# Swapping residues on a nanobody against WtpC

The target is the molybdate/tungstate import ATP-binding protein WtpC from Methanocorpusculaceae.

Target sequence: MIEVTDLRHGVLSIPALSIPPGLTVVSGKNGAGKTTLLKICSGITLPDSGSVSIDGLSPRLQNVGYVSEFPDRHLLFPIVFEEIASSLRFAKIPQAKIEENVLQTAEEAGITHLLDRECRTLSGGEKMLVGITAAIVHDPVLLVLDEPDSHLDPETVEDLRSFIASRNISYVMWSSHSFSLRQKADFEVRL

Starting nanobody, numbered sequentially along the chain: QVQLQESGGGLVQSGGSLRLSCAASRNISIFFNMGWYRQAPGNQRELVASISSGGSTKYVDSVKGRFTISRDIAENTVYLQMNSLNPEDTAVYYCKGELRQPGLELGYWGKGTQVTVSS

In silico complex, binder last:
């Protein structure tokens, strides 16, 4: 369970929230605190007060992947392969293992053909797939997606959902306005 | 933790009847709305019927007069009585419970139960 306890941050006020394993869709108007809730649950932002735990541990002690709505802000490396490999390099995994994991994850995501490309040459949808692949390659316990579907057609959104579902990630928190995605969730939170 | 468990699905002949049950792990009066949804292969999940905490019901047009949603607060269970079934009613049926908190609305889904109507 992801447990949110007495959480306060700016306008966000959540006395108690328990998020079960599986797909959680977070919805609400822009400015309702969706991005803030996602950042706090991922450990990127410390709340003004209260706490979050993921299976009894602080988010900062958990393996968390975070993907923002604007993938250009998260794609730090010029070449797709290196962008996906980056978290594995910081974990000091041997180079041969890094190559194996990146290739396998890219194949599962359907982006093997992009690995040698420069990130700046990618379409918005391709950048989003690269960002999600980079967030998944290190096998997170929590994957957070902040409106990844805001500029994507419905078929691409379904392809993303299907790819993510195939990874059996314990917790996926996905902010979205999509009715069809909300009806495929295991749990819904509307701010 | 709130959990919802559907039961009562199965195979039935066209024109037959089934009663679906949705057992909640908590008192169902905590939900401001509970409902049944269905999903046929290749389709999006659709609302079938819902019941408010005050007992007000809603139905999709294709099931009006054939399906009845009801609840038993003492048993923490919501029911869907399905009469005059036809092959178009074949789907996985899901229970949903909706809970309101200050500043939040929460939705809980069951795992689903298969209903198959043979011609």
């Amino acid at each position: 369970m992801i447990e949110v306890t007495d959480l306060r941050h700016g306008v966000l006020s959540i006395p108690a929230l328990s998020i079960p394993p599986g797909l959680t869709v977070v919805s609400g108007k822009n400015g309702a605190g969706k991005t803030t809730l996602l950042k706090i649950c991922s450990g990127i932002t410390l709340p003004d007060s209260g706490s979050v735990s993921i299976d009894g541990l602080s988010p900062r002690l958990q393996n968390v992947g975070y993907v923002s709505e604007f993938p250009d802000r998260h794609l730090l490396f010029p070449i797709v392969f290196e962008e996906i490999a980056s978290s594995l390099r910081f974990a000091k995994i041997p180079q041969a293992k890094i190559e194996e994991n990146v290739l396998q994850t890219a194949e599962e995501a359907g982006i093997t053909h992009l690995l040698d490309r420069e990130c700046r040459t990618l379409s918005g949808g391709e950048k989003m797939l690269v960002g999600i692949t980079a967030a998944i390659v290190h096998d997170p316990v929590l994957l957070v997606l902040d409106e990844p579907d805001s500029h994507l057609d419905p078929e691409t959104v379904e392809d993303l959902r299907s790819f993510i579902a195939s990874r059996n990630i314990s917790y996926v928190m996905w902010s979205s306005h999509s009715f069809s995605l909300r009806q495929k969730a295991d749990f819904e939170v509307r701010l | 933790q709130v959990q919802l468990q559907e039961s009562g699905g199965g195979l039935v002949q066209s024109g037959g009847s089934l009663r679906l049950s949705c057992a909640a792990s908590r008192n169902i009066s905590i939900f401001f709305n509970m409902g049944w949804y269905r999903q046929a292969p290749g389709n999006q999940r659709e609302l079938v019927a819902s019941i408010s905490s005050g007992g007000s019901t809603k139905y999709v047009d294709s099931v009006k007069g054939r399906f009845t949603i009801s609840r038993d607060i003492a048993e923490n269970t919501v029911y869907l009585q399905m009469n005059s079934l036809n092959p178009e009613d074949t789907a996985v049926y899901y229970c949903k419970g909706e809970l309101r908190q200050p500043g939040l609305e929460l939705g809980y889904w069951g795992k689903g139960t298969q209903v198959t109507v043979s011609s």

All structures and outcomes here are computed predictions, untested by experiment.

## 1. L104E, L106I and Y108E

The starting nanobody is our first template, the best design so far. In its CDR3 loop, L104 rests on target I14 and L191, L106 on target L17, F187 and V189, and Y108 on F187. Swapping all three gives a large loss in predicted affinity, with no reliable bound arrangement. Putting charges against a hydrophobic patch is a likely cause, though no swap is tested alone. The template stays.

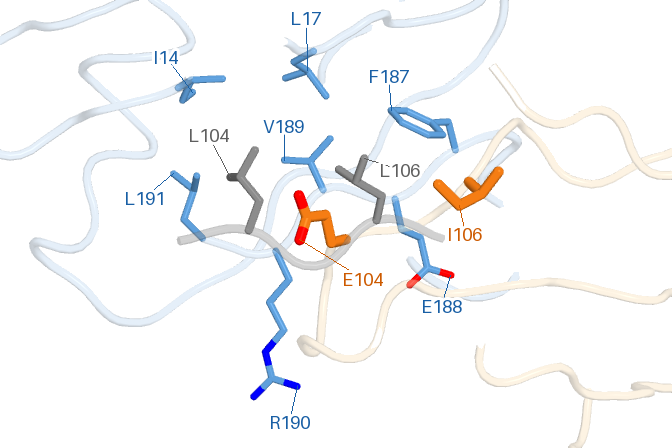
L106I and L104E overlaid on the template's pose, with old side chains gray, new ones orange, and target residues including I14, L17, F187 and L191 blue. Each close-up shows one of several predicted models, with close polar atoms joined by dashes; the discussion ignores those that don't recur across predictions.

## 2. G107S

Binder G107 forms a backbone-to-backbone hydrogen bond with target E188. The predicted outcome of G107S for target engagement is a large loss. The nanobody cannot be placed with confidence, suggesting that even a small side chain is awkward here.

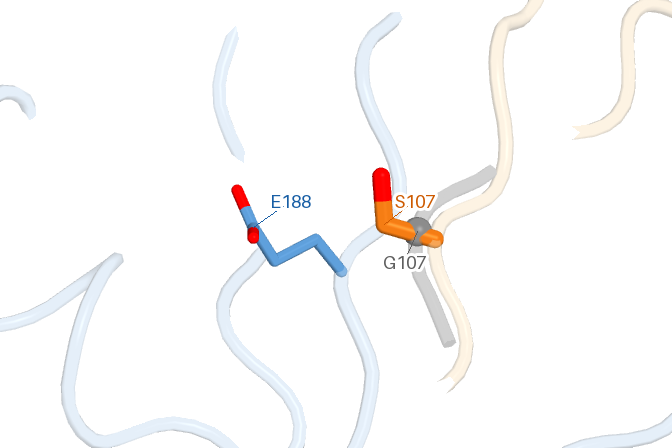
G107S beside target E188.

## 3. L104N

This swap puts a polar amide in place of the leucine touching target I14 and L191. In terms of predicted binding, it is a big step backward, and no convincing complex emerges. Asparagine is close to leucine in size, so lost hydrophobic character is the likely problem.

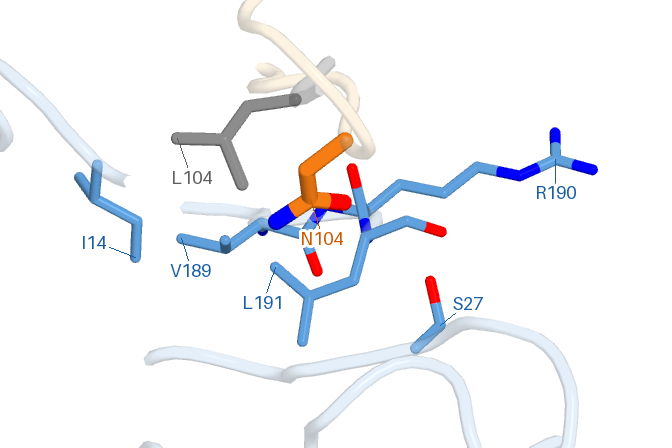
L104N overlaid on the template's pose, near target I14 and L191.

## 4. L104N, E105Y and G107L

Binder L104 contacts target I14 and L191, while E105 and G107 pair their backbones with target R190 and E188. The triple mutant is expected to bind far less avidly than the template. Its placement is uncertain. L104N alone is already very costly, so we learn little about the other swaps.

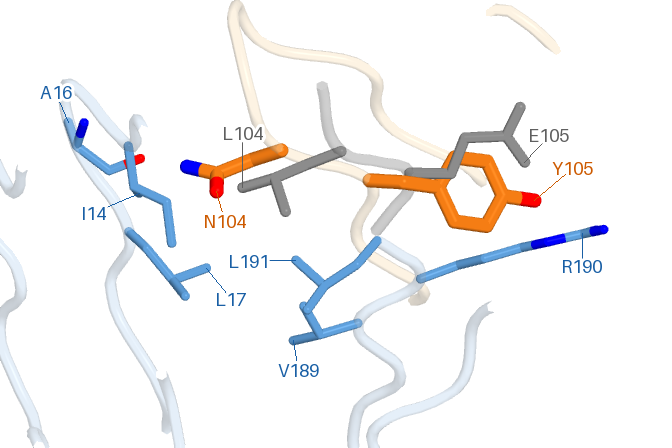
E105Y and L104N overlaid on the template's pose, near target I14, R190 and L191.

## 5. L106F

Binder L106 nestles among target L17, F187 and V189. Swapping it for phenylalanine brings a large drop in predicted affinity and leaves no dependable pose. Both residues are hydrophobic, so the rigid, larger ring probably has an unsuitable shape.

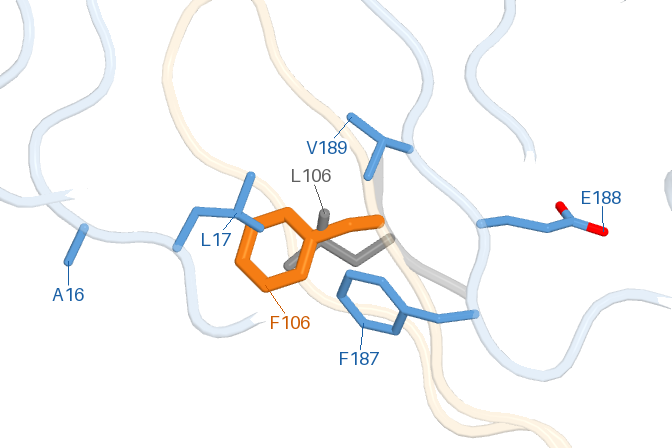
L106F with target L17, F187 and V189.

## 6. L104F

Now phenylalanine replaces the leucine lying against target I14 and L191. The modelled outcome for engagement is essentially no change, and the template stays. The ring keeps both contacts, although binder Q101 loses its hydrogen bond to the backbone of target A16. Position 104 seems more forgiving of shape than 106.

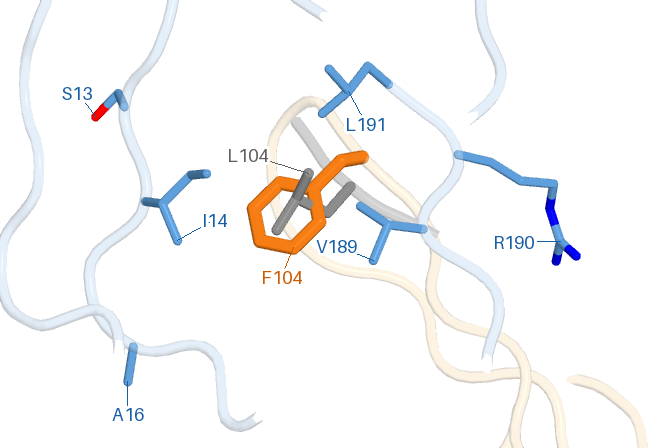
L104F with target I14 and L191.

## 7. L104W, L106S and Y108G

These swaps enlarge the residue on target I14 and L191, shrink the one on target L17, F187 and V189, and remove the tyrosine ring from F187. For predicted binding, this is a major step back, with no trustworthy docking. Stripping two hydrophobic contacts could explain it, and tryptophan's own effect is unknown.

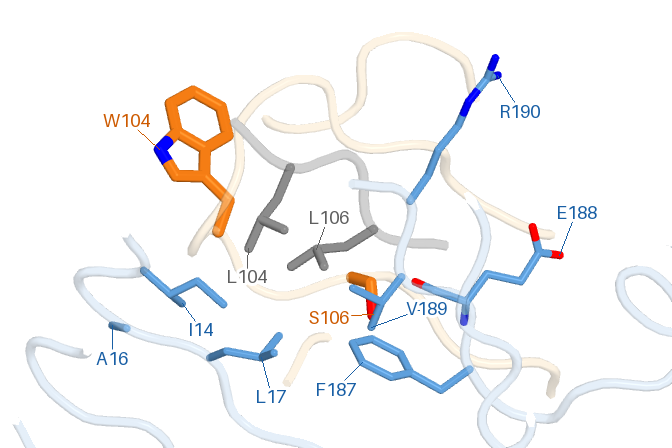
L104W and L106S overlaid on the template's pose, near target I14, L17 and F187.

## 8. G107N

Asparagine replaces the glycine whose backbone pairs with target E188. The G107N mutant is predicted to bind much less avidly than the template. As with serine, no clear pose results. Glycine's small size or backbone freedom may be what matters.

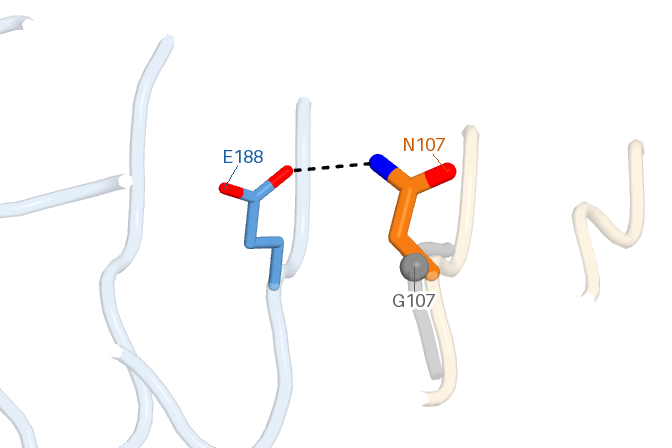
G107N beside target E188.

## 9. G103Y, E105M and L106A

Binder G103 only grazes target R190 and L191, E105 pairs with the R190 backbone, and L106 sits on target L17, F187 and V189. This mutant shows a steep fall in predicted affinity and cannot be positioned reliably. Alanine may be too short to replace leucine, but the other swaps could contribute.

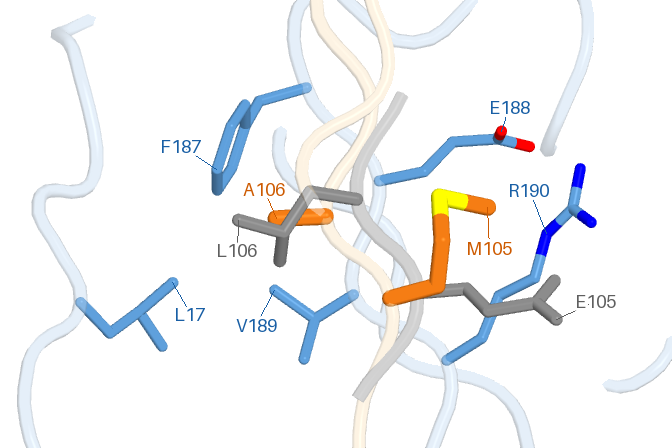
L106A and E105M with target L17, F187, V189 and R190.

## 10. G103N

This swap adds an amide to the glycine that brushes target R190 and L191. The predicted outcome for engagement is an improvement. N103 forms a hydrogen bond to the backbone of target S13, which probably adds an anchor where glycine offers little. G103N is carried into the new template.

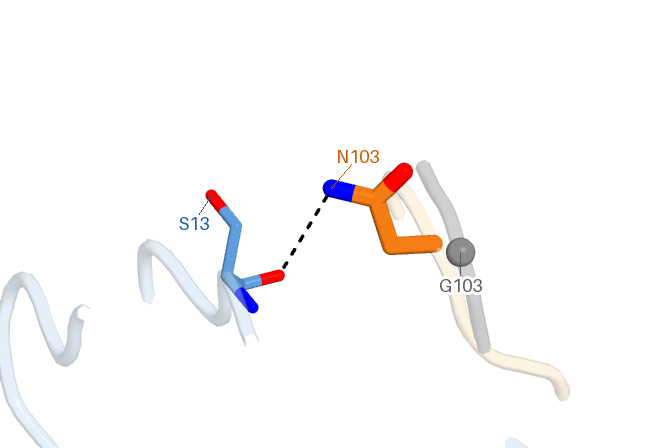
G103N beside target S13.

## 11. E98D

Binder E98, in CDR3, has no lasting contact with the target. In terms of computed binding, shortening it to aspartate is a large step backward. D98 makes no stable contact either, so the contacts do not explain the loss.

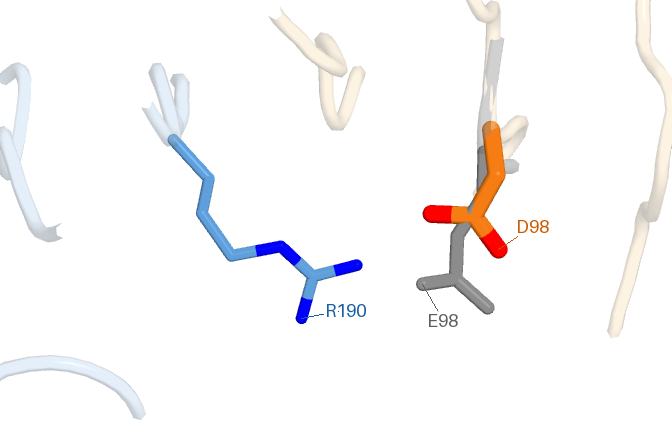
E98D with target R190.

## 12. M34S, L99E and L104I

Neither M34 in CDR1 nor L99 in CDR3 consistently touches the target, while L104 lies on target I14 and L191. The mutant is expected to bind more avidly than the template. I104 keeps both hydrophobic contacts, and S34 and E99 gain no steady ones. Isoleucine might fit better, or the other swaps might influence the loop's shape, but the contacts cannot settle it. All three join G103N in the template.

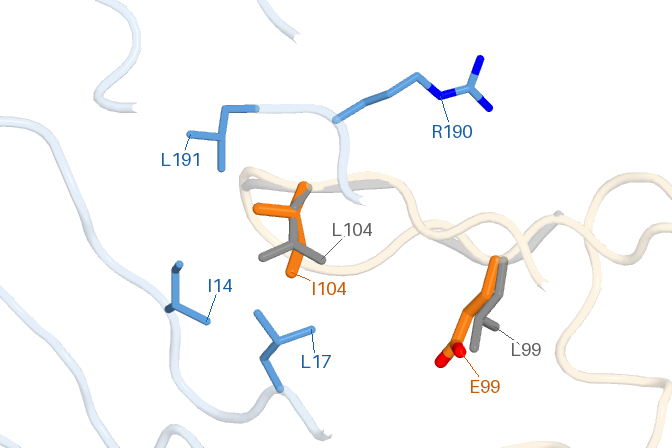
L104I and L99E with target I14, L17, R190 and L191.

## 13. P102S, E105D and G107N

In this template, P102 skims target S13 and P15, E105 has a backbone hydrogen bond and a salt bridge with target R190, and G107 pairs with target E188. Together, the swaps give a large loss in predicted affinity.

S102 skims only P15. D105 keeps its backbone bond and leans on R190 but loses the salt bridge. N107 keeps its backbone bond too, adding packing and a hydrogen bond with E188. Meanwhile, binder K96 loses its salt bridge to E188, W109 its hydrogen bond to E188, and N103 its bond to S13. Aspartate may be too short, and asparagine may displace E188's other partners.

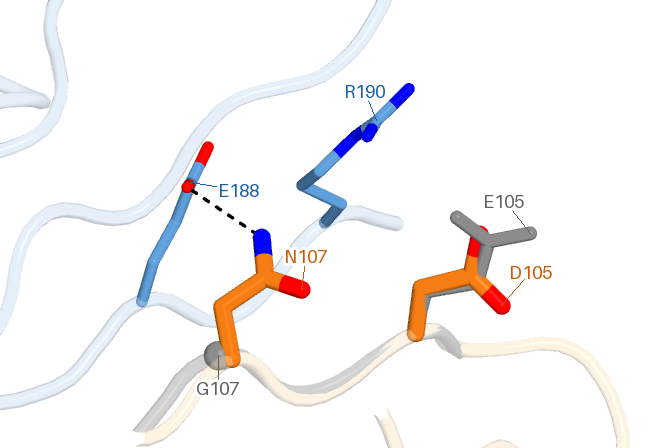
G107N and E105D with target E188 and R190.

## 14. G107V

Branched valine replaces the glycine paired with target E188. The predicted outcome for engagement is a loss. V107 preserves the backbone bond and presses against target E188 and R190, and binder E105 gains packing on R190. However, the binder's K96 salt bridge and W109 hydrogen bond to E188 vanish again, along with a backbone hydrogen bond between binder R45 and target Q183. A side chain here seems to disrupt more than it adds.

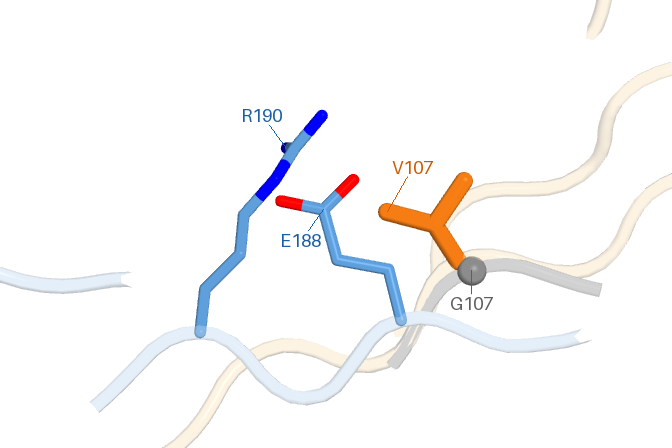
G107V with target E188 and R190.

## 15. E98Q, L106W and Y108V

Binder E98 has no steady target partner, L106 contacts target L17, F187 and V189, and Y108 rests on F187. In terms of predicted binding, this mutant falls far behind the template, with no credible pose. Tryptophan may be too bulky, as phenylalanine seems to be, though the other swaps could also matter.

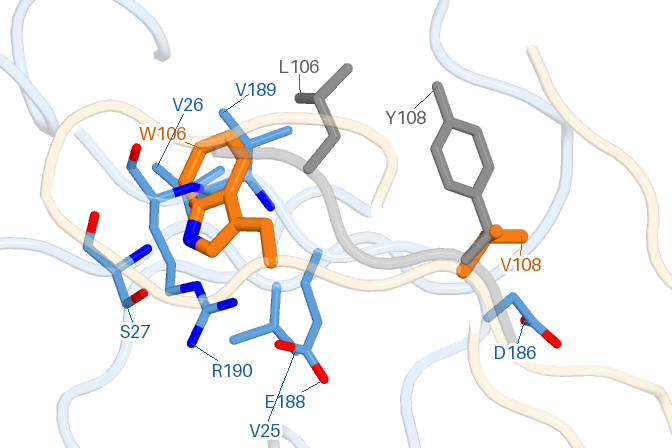
L106W and Y108V overlaid on the template's pose, near target D186, E188 and V189.

## What this target wants from a binder

The best design is mutant 12, carrying M34S, L99E, G103N and L104I. It is predicted to bind far better than the start, with moderate confidence in the modelled interface.

Final sequence: QVQLQESGGGLVQSGGSLRLSCAASRNISIFFNSGWYRQAPGNQRELVASISSGGSTKYVDSVKGRFTISRDIAENTVYLQMNSLNPEDTAVYYCKGEERQPNIELGYWGKGTQVTVSS

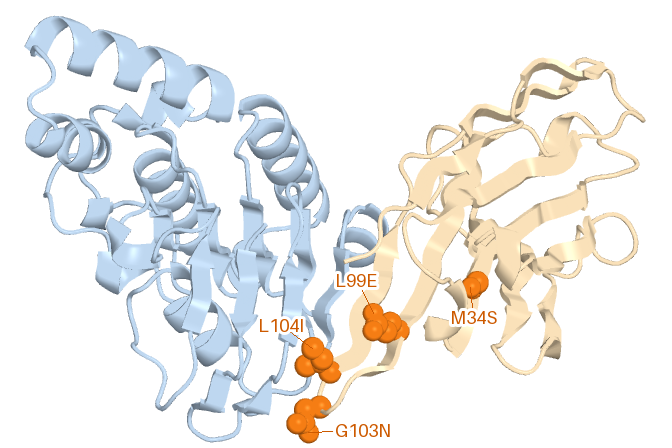
The final complex, with the target pale blue, the binder pale orange, and side chains that differ from the start as orange spheres.

The predictions favor a binder that runs alongside the target's last residues like an extra strand, pairing the backbones of binder E105, G107 and W109 with target R190, E188 and D186.

Hydrophobic side chains alternate with those bonds. Binder position 104 covers target I14 and L191 and accepts leucine, phenylalanine or isoleucine. Position 106 does best as leucine, against target L17, F187 and V189. Y108 also covers F187, although it is never swapped alone.

Polar contacts complete the favored interface. Binder N103 hydrogen-bonds to target S13, R45 to Q183 and W109 to E188, while binder K96, E105 and K111 form salt bridges with target E188, R190 and D186, respectively.

The predictions argue against a polar residue at 104, an aromatic ring at 106, and replacing glycine at 107. They also favor keeping E98, where even a conservative swap is costly despite the lack of a steady target contact.